The surface this nanobody covered on its target, a DUF1896 domain-containing protein, consisted mainly of two helical stretches and an adjoining loop, with a small hydrophobic patch flanked by charged side chains. All structures and binding changes here were computed, not measured.

Target sequence: METPDEKWFRERLRHFLEIRHPPRQFHHVMIERRSRLAFESYAQSVELGVPAASAVRAADKVLFRGLLFSKYDTVHLILATDFPIIPENQRQEIALRLVRICAPIFRAYDLKDDFSERPEFRQLKEELRTGIRTWIDENGVPGYRSPARKEKPPVPYSEQPRYPKRNKRK

Starting nanobody: QVQLVESGGGLVRTGGSLRLSCAASGSISRDYGTKWYRQAPGLQREWIATIFNNDFTVYASSVEGRFTGSRENEETVYLYLNNLEPEDTAVYYCEVVDLRTNERYWGQGTQVTVSS

Modelled complex:
């Protein structure tokens, strides 16, 4: 496309969302609003004499603001790295489910666009790995066989059983 | 304002147990998470547990199986420390995160000392 228009920004955002935030690719009102604002930024920049390439880069900041950190990417990478026995063709569906299940973990962080560069990202990933492992051990996934899980016997008060980590069951 | 009161630290022998308490009061939403950290002298602060509710608690691998967190009520979270070893000696801190605003509040710390 030689000259960006609102449709050009809309398809650009939709493609980005399909990869980085798969459920959001269907949020049509959000996509239309962002695409309009990004095109308005582009058009205003060009009217002020900004070179077209620079105007696109500025408009991209409007288009993608608040979307550069991906919960989905984070969980998907953990699955690929720490649970490689999970088949790749199932990883997207499982990652999307786990993003919802781990919502409390994500809510405890201010997930700005630069979050993956912050020290807190390491702690977020550790919490996610643990939560994901626990969920998989309790619920299983297709094609994944967990190590046999030992049930702890009842213990004295000082070692009381943990409250169960109940993830949603069918 | 939000006020956090940590308690329950002390001196115990190896193999002993303690119960730490983090009580939050004031203008905090009912929807908050509690995180526990510890810091030994000369070391970086280490995350050890996060408690959202009794069905959603996560632990660092260094303490999994020995430490248990639970929410007693809207104000109070406990962390049970079991089978303590000298390397568990540290100042333990709670951090409360308001899940609606992302405001964070820290306790003053409580000393845990484990003797051999």
């Amino acid at each position: 496309m030689e000259t960006p228009d609102e449709k050009w920004f809309r398809e650009r955002l939709r493609h980005f969302l399909e990869i980085r935030h798969p459920p959001r690719q269907f949020h049509h009102v959000m996509i239309e609003r962002r695409s309009r604002l990004a095109f308005e930024s582009y058009a205003q920049s060009v009217e002020l004499g900004v070179p077209a390439a620079s105007a696109v880069r500025a408009a991209d900041k409007v288009l993608f603001r608040g979307l550069l950190f991906s919960k989905y990417d984070t969980v998907h990478l953990i699955l690929a790295t720490d649970f490689p026995i999970i088949p790749e063709n199932q990883r997207q569906e499982i990652a999307l489910r786990l993003v919802r299940i781990c919502a409390p973990i994500f809510r405890a962080y201010d997930l700005k666009d630069d979050f993956s560069e912050r020290p807190e990202f390491r702690q977020l990933k550790e919490e996610l790995r643990t939560g994901i492992r626990t969920w998989i051990d309790e619920n299983g996934v297709p094609g994944y066989r967990s190590p046999a899980r030992k049930e702890k016997p009842p213990v004295p008060y000082s070692e009381q059983p943990r409250y169960p980590k109940r993830n949603k069951r069918k | 304002q939000v006020q956090l009161v940590e308690s329950g630290g002390g001196l115990v022998r190896t193999g002993g147990s303690l119960r730490l308490s983090c009580a939050a009061s004031g203008s905090i939403s009912r929807d908050y998470g509690t995180k526990w950290y510890r810091q030994a002298p000369g070391l970086q602060r280490e995350w050890i547990a996060t408690i959202f509710n009794n069905d959603f608690t996560v632990y660092a691998s260094s303490v999994e199986g020995r430490f248990t967190g639970s929410r007693e009520n809207e104000e109070t979270v406990y962390l049970y420390l079991n089978n303590l070893e000298p390397e568990d000696t540290a100042v333990y801190y709670c951090e409360v995160v308001d899940l609606r605003t992302n405001e964070r509040y820290w306790g003053q710390g409580t000393q845990v000392t484990v003797s051999s």

Numbering runs sequentially along each chain, without an antibody scheme. At the start, the binder's CDR2 covered target Pro104 and Ile105, its CDR3 lay along target Arg107 and Ala108, and its framework met the helix carrying target Glu127. This design was the first lead.

The first variant combined F52L, D55E, N102E and R104L, and the bottom line was far poorer predicted binding. In the current lead, binder Phe52 rested on target Pro104 and Ile105, while binder Asp55 only grazed the target's tail. Binder Asn102 and Arg104 hydrogen-bonded to the target backbone at Arg107 and Ala108, respectively. Glutamate and leucine side chains cannot normally donate such bonds, which may have mattered, but the variant had no reliable pose to inspect.

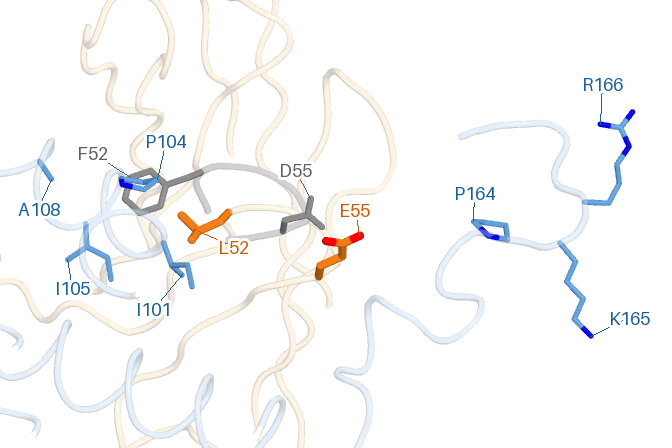
Binder D55E and F52L are shown with target Pro104, Ile105 and Lys165, with old side chains in gray, new ones in orange and target residues in blue. Dashes in these pictures mark polar contacts in a single prediction; the text counts only contacts that most of the models share.

Carrying R100E, the binder was expected to fall far short of the current lead. Arg100, in CDR3, had no stable contact with the target, yet the charge reversal left no credible docked arrangement. The contacts did not explain this result.

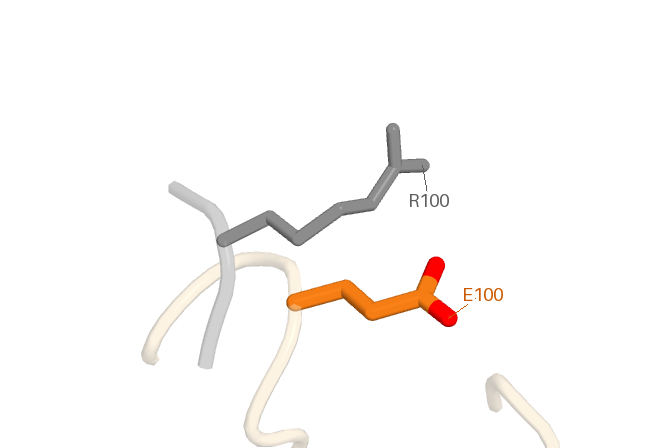
Binder R100E is shown, with no target residue near enough to draw.

The variant with F52H, F56S, L99S and N102K was classed as strongly reducing predicted affinity. The two CDR2 phenylalanines had covered target Pro104 and Ile105, binder Leu99 had leaned on target Arg107 and Ala108, and binder Asn102 had bonded to the backbone there. No dependable pose emerged. Making so much hydrophobic surface polar was a plausible cause, though no single substitution could be blamed.

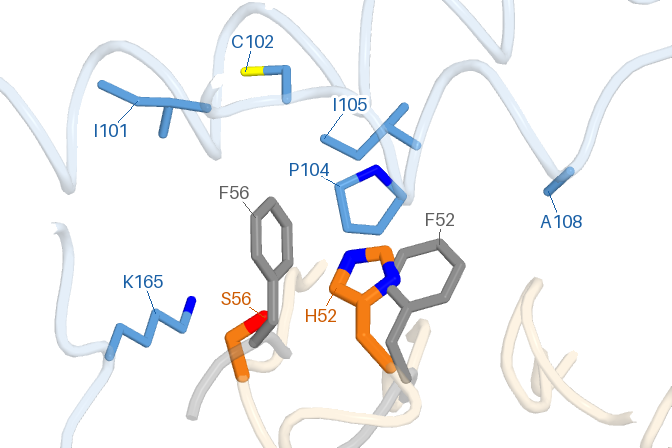
Binder F56S and F52H are overlaid on the lead's pose beside target Cys102, Pro104 and Ile105.

With K35H, N54Y, F56I and R104M, the modelled complex seemed much more loosely bound, and its geometry was uncertain. Lys35 in CDR1 had formed a salt bridge with target Glu127 and a hydrogen bond to target Tyr109, which a shorter, mostly neutral histidine would struggle to keep. The binder also gave up the Phe56 ring and the Arg104 donor group, while its Asn54 had no lasting contact to lose.

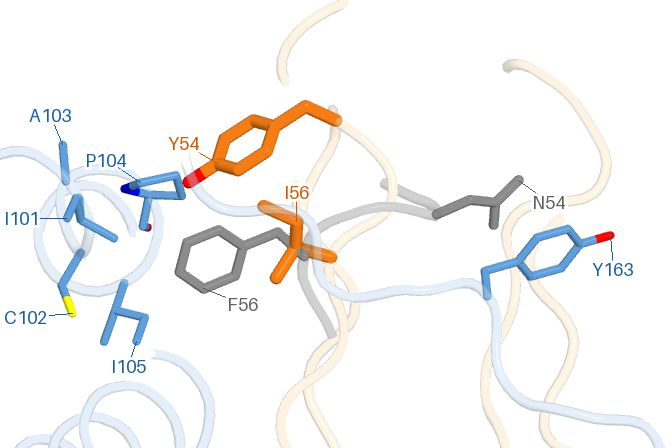
Binder F56I and N54Y are placed on the lead's pose near target Cys102, Pro104, Ile105 and Tyr163.

The verdict on N54K alone was poorer predicted binding. Neither side chain at this CDR2 position held a steady contact, but the binder shifted and its Val58 came away from target Glu127. The cost may therefore have been indirect.

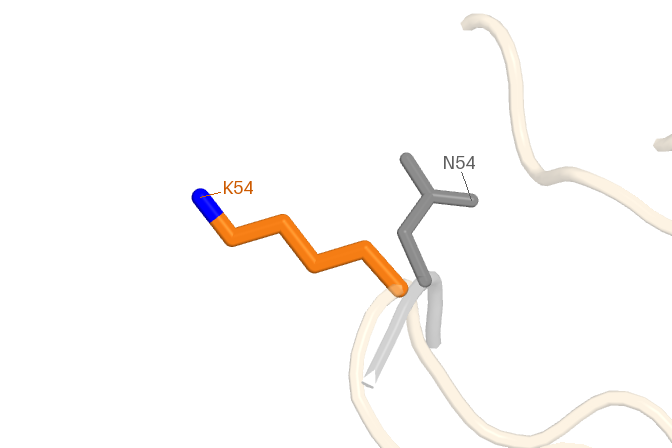
Binder N54K is shown with the old binder laid onto the new pose and no target residue in drawing range.

With F52R, T57S, V58L and R104K included, the binder was predicted to underperform the current lead badly. Binder Val58 had touched target Glu127, whereas binder Thr57 had no regular partner. Arginine at binder position 52 brought a charge to the hydrophobic patch, and lysine at 104 may have been a poor stand-in for the arginine bonded to target Ala108. Without a trustworthy pose, both explanations remained guesses.

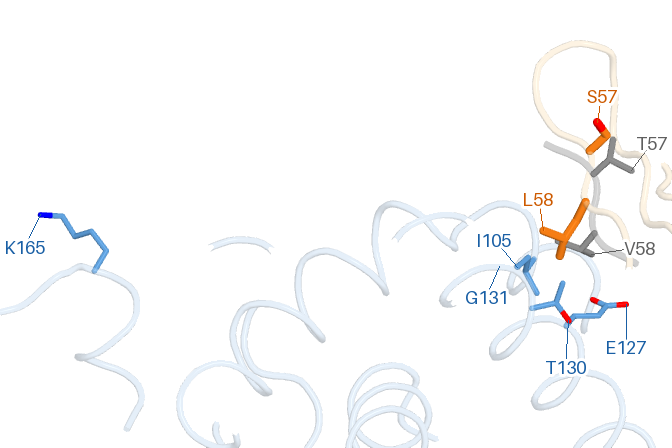
Binder V58L and T57S appear with target Ile105, Glu127 and Thr130.

The set T50I, F52W, F56Y and V97A came out as sharply affinity-reducing in the prediction, with no convincing placement on the target. It removed the binder's Thr50 hydroxyl, a partner of target Glu127, and trimmed its Val97, which had sat against target Ala108. Both CDR2 rings also grew, so keeping them aromatic was not enough in this combination.

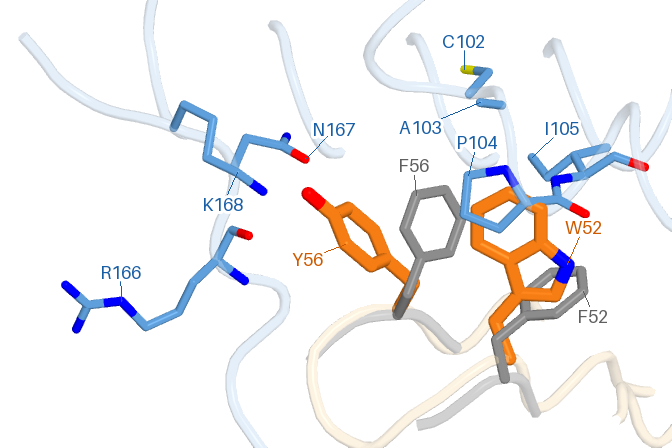
Binder F56Y and F52W are superimposed on the lead's pose near target Pro104, Ile105 and Asn167.

With V58L by itself, the computed complex seemed more tightly bound. Valine at this CDR2 position had reached only target Glu127, whereas leucine, in an adjusted pose, also met target Ile105 and Thr130. The longer hydrophobic side chain probably filled space between the two helices. This variant became the current lead, even though the same substitution had earlier been part of a losing group.

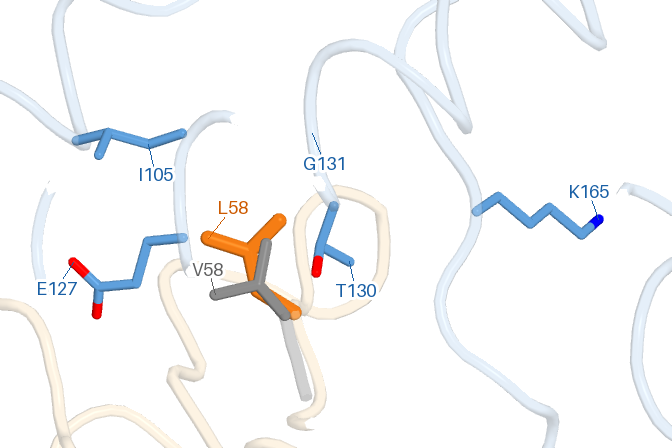
Binder V58L is shown among target Ile105, Glu127, Thr130 and Gly131.

For F52M, D55Y, L58W and R104I, the upshot was far poorer predicted binding. Tryptophan may have been too bulky for the space binder Leu58 occupied. However, the binder also lost its Phe52 ring over target Pro104 and Ile105 and the arginine bonded to target Ala108, while its Asp55 had no stable contact. No pose was firm enough to separate these effects.

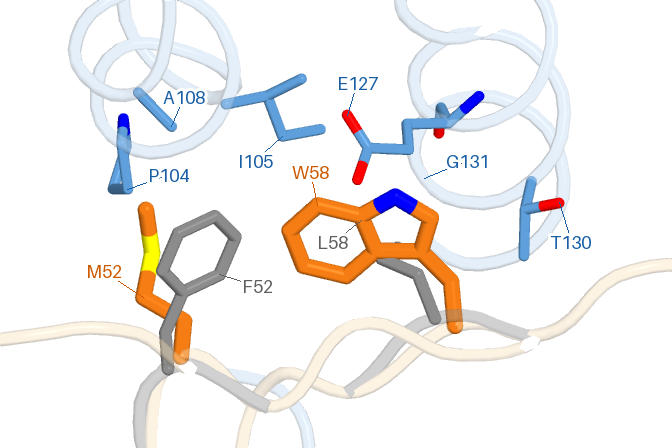
Binder L58W and F52M are laid onto the lead's pose beside target Pro104, Ile105, Glu127 and Thr130.

Given N54G, T57P, R100E and N102Q, the binder was expected to outbind the current lead. Only position 102, in CDR3, touched the target consistently. Its asparagine had hydrogen-bonded to the backbone of target Arg107 and Tyr109, and the longer glutamine kept the Arg107 bond while lying against target Tyr109 and Asp110. As the pose moved, binder Tyr37 left target Gln123, and binder Phe56 traded target Pro104 for Cys102 and Gly131.

All four substitutions were carried forward. They included R100E, which had been so costly alone, suggesting that its effect depended on the surrounding sequence.

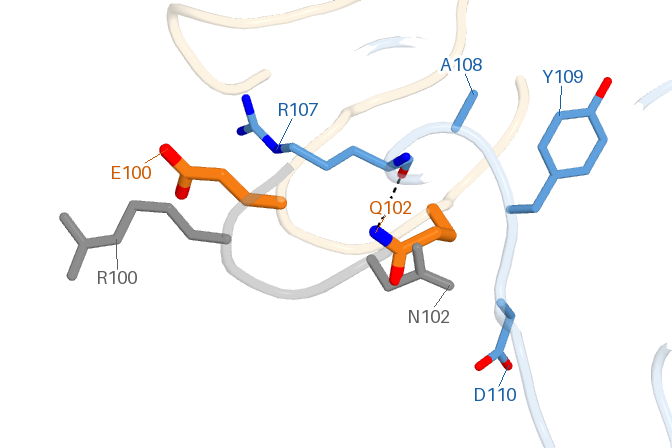
Binder N102Q and R100E are shown with target Arg107, Ala108, Tyr109 and Asp110.

The R30S variant was classed as roughly neutral for predicted affinity. The pose shifted, but neither arginine nor serine at this CDR1 position engaged the target steadily, and the current lead stayed.

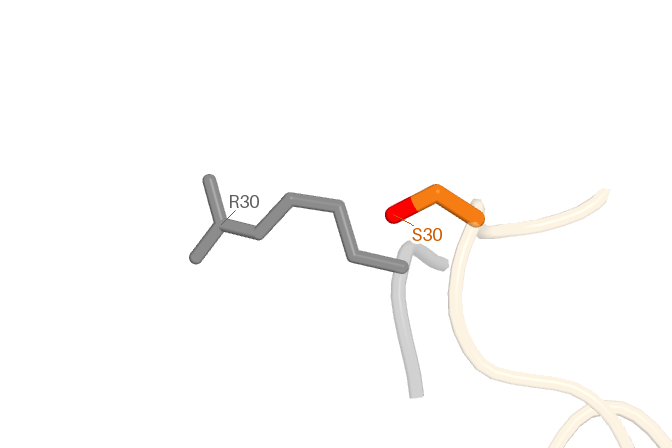
Binder R30S appears without any target residue close enough to draw.

With G54K, the modelled complex seemed about as tightly bound as before. Neither glycine nor lysine found a lasting partner, although the binder moved, and the substitution was not kept. Lysine here had been harmful when it replaced asparagine in the starting design, another hint that context mattered.

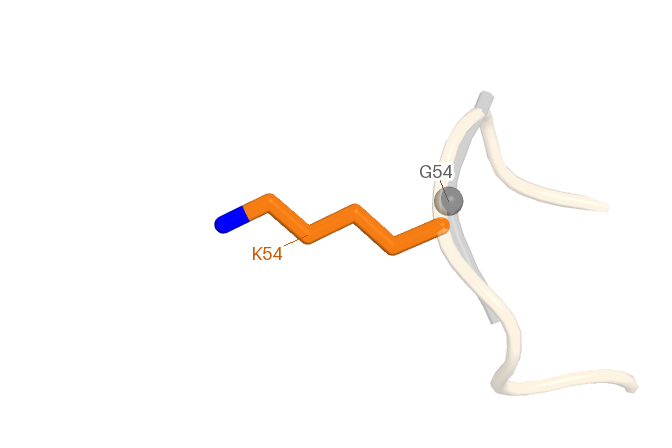
Binder G54K is shown, with no target residue within drawing distance.

The bottom line on R30S, G33A, G54K and P57I together was improved predicted binding. None of these CDR1 and CDR2 positions had a steady target contact before or after. Elsewhere, binder Phe56 returned to target Pro104 from Cys102 and Gly131, and binder Glu64 regained the salt bridge to target Arg133 seen in the starting design. Since R30S and G54K had each been neutral, G33A, P57I or the combination may have adjusted the loops. This variant became the current lead.

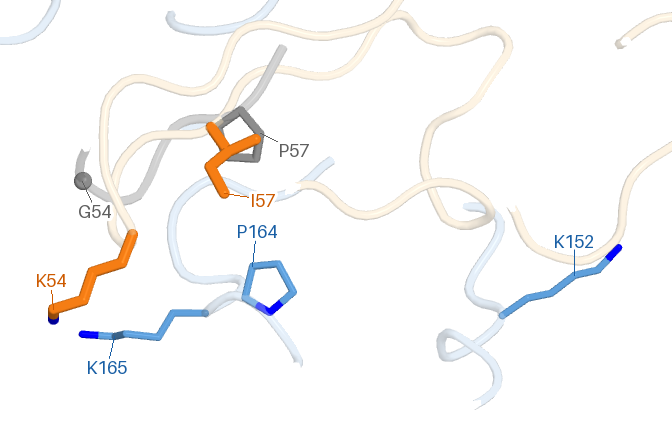
Binder G54K and P57I are shown near target Lys152, Pro164 and Lys165.

Bearing S30R, T34V, F56L and Q102N, the binder was predicted to trail the current lead by a wide margin. The two CDR1 positions made no regular contact either way. Binder Leu56 kept target Pro104 but missed Ile105, which the larger phenyl ring had covered, and binder Asn102 no longer rested on target Tyr109. The shifted pose also broke the bridge from binder Glu64 to target Arg133, so several losses probably added up.

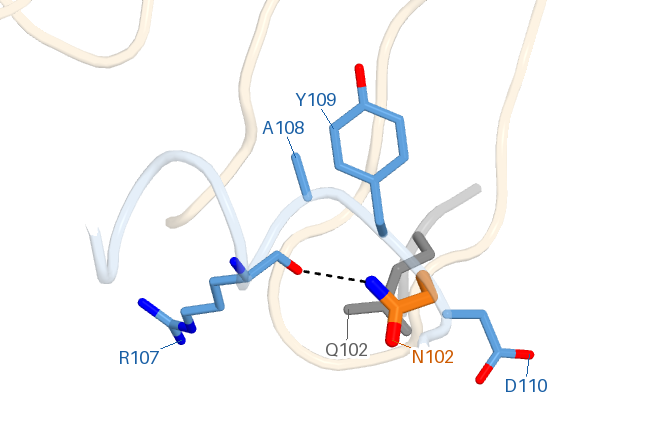
Binder Q102N is shown beside target Arg107, Tyr109 and Asp110.

F52Y fell into the affinity-neutral class in the prediction. Binder Tyr52 covered target Pro104 and Ile105 as phenylalanine had, and added a hydrogen bond to target Glu127. In the altered pose, binder Lys35 lost its bond to target Tyr109, while binder Arg104 settled against that residue. Gains and losses may have cancelled, and the current lead kept Phe52.

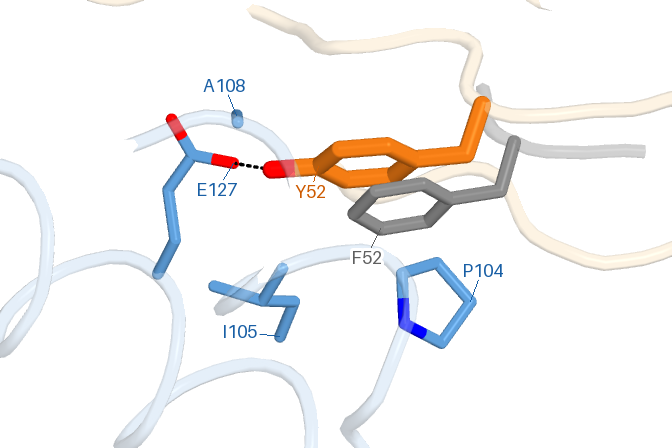
Binder F52Y appears with target Pro104, Ile105, Ala108 and Glu127.

With Q102N alone, the computed complex seemed more loosely bound, so glutamine stayed. The pose moved, and asparagine preserved the bond to the backbone of target Arg107 but lost the packing against target Tyr109 and Asp110. This isolated reversal suggested that glutamine's extra methylene supplied useful reach.

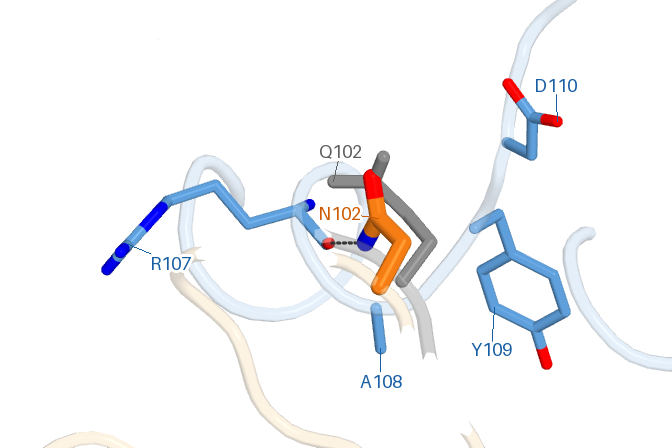
Binder Q102N is drawn with the target stretch from Arg107 to Asp110.

The net result of Q102L was essentially unchanged predicted binding. Leucine could not hydrogen-bond to target Arg107, but in a shifted pose it lay against target Ala108, Tyr109 and Asp110. Hydrophobic contact apparently made up for the missing bond, consistent with coverage of this loop being what asparagine lacked. The current lead was retained.

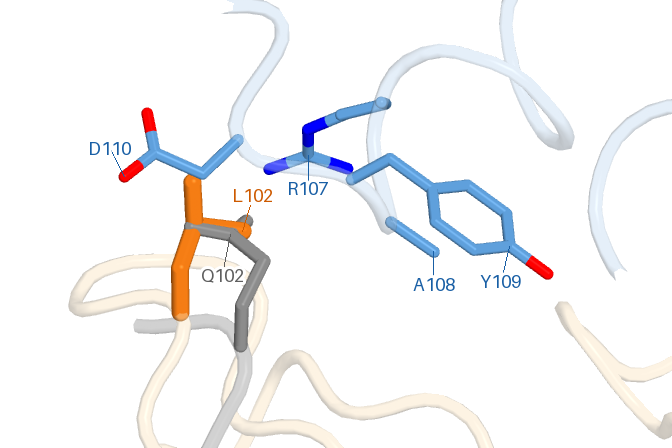
Binder Q102L is shown alongside target Arg107, Ala108, Tyr109 and Asp110.

The best design overall carried R30S, G33A, N54K, T57I, V58L, R100E and N102Q relative to the start. It was predicted to bind far better than the starting nanobody, with a confidently modelled interface.

Final nanobody: QVQLVESGGGLVRTGGSLRLSCAASGSISSDYATKWYRQAPGLQREWIATIFNKDFILYASSVEGRFTGSRENEETVYLYLNNLEPEDTAVYYCEVVDLETQERYWGQGTQVTVSS

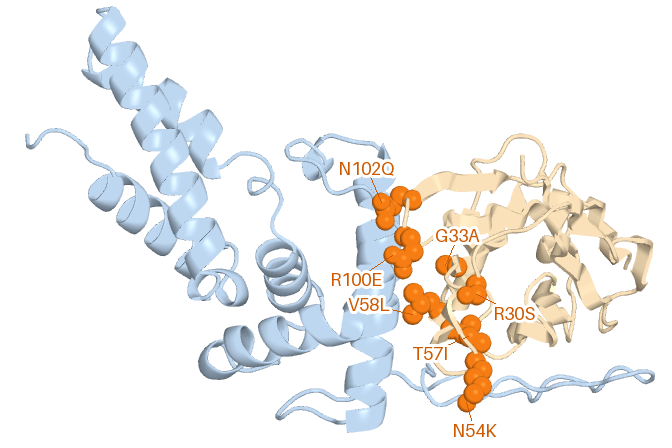
The whole final complex is shown with the target in pale blue, the binder in pale orange and the side chains that differ from the start as orange spheres.

Taken together, the predictions favored aromatic rings at binder positions 52 and 56 over target Pro104 and Ile105, with tyrosine tolerated at 52. The clearest single-substitution evidence supported leucine at binder position 58, spanning target Ile105, Glu127 and Thr130, and glutamine or leucine at binder position 102, covering target Tyr109 and Asp110.

The favored design also kept contacts that were never tested individually. Binder Lys35 and Thr50 supplied a positive charge and a hydroxyl to target Glu127, and binder Trp47 lay along the same helix. Binder Val97 and Leu99 gave nonpolar cover to target Ala108, whose backbone bonded to binder Arg104. At the edges, binder Asp31 and Glu64 paired with target Arg107 and Arg133, respectively, and in the final model the framework's Arg19 and Tyr80 rested on target Tyr157.

The predictions disfavored shortening binder Gln102 to asparagine, as well as every variant that replaced several contact residues at once, each of which altered at least one CDR2 phenylalanine. Positions without steady contacts offered more room for change, but substitutions at binder positions 54 and 100 fared differently in different backgrounds, so such changes were worth rechecking in each new lead.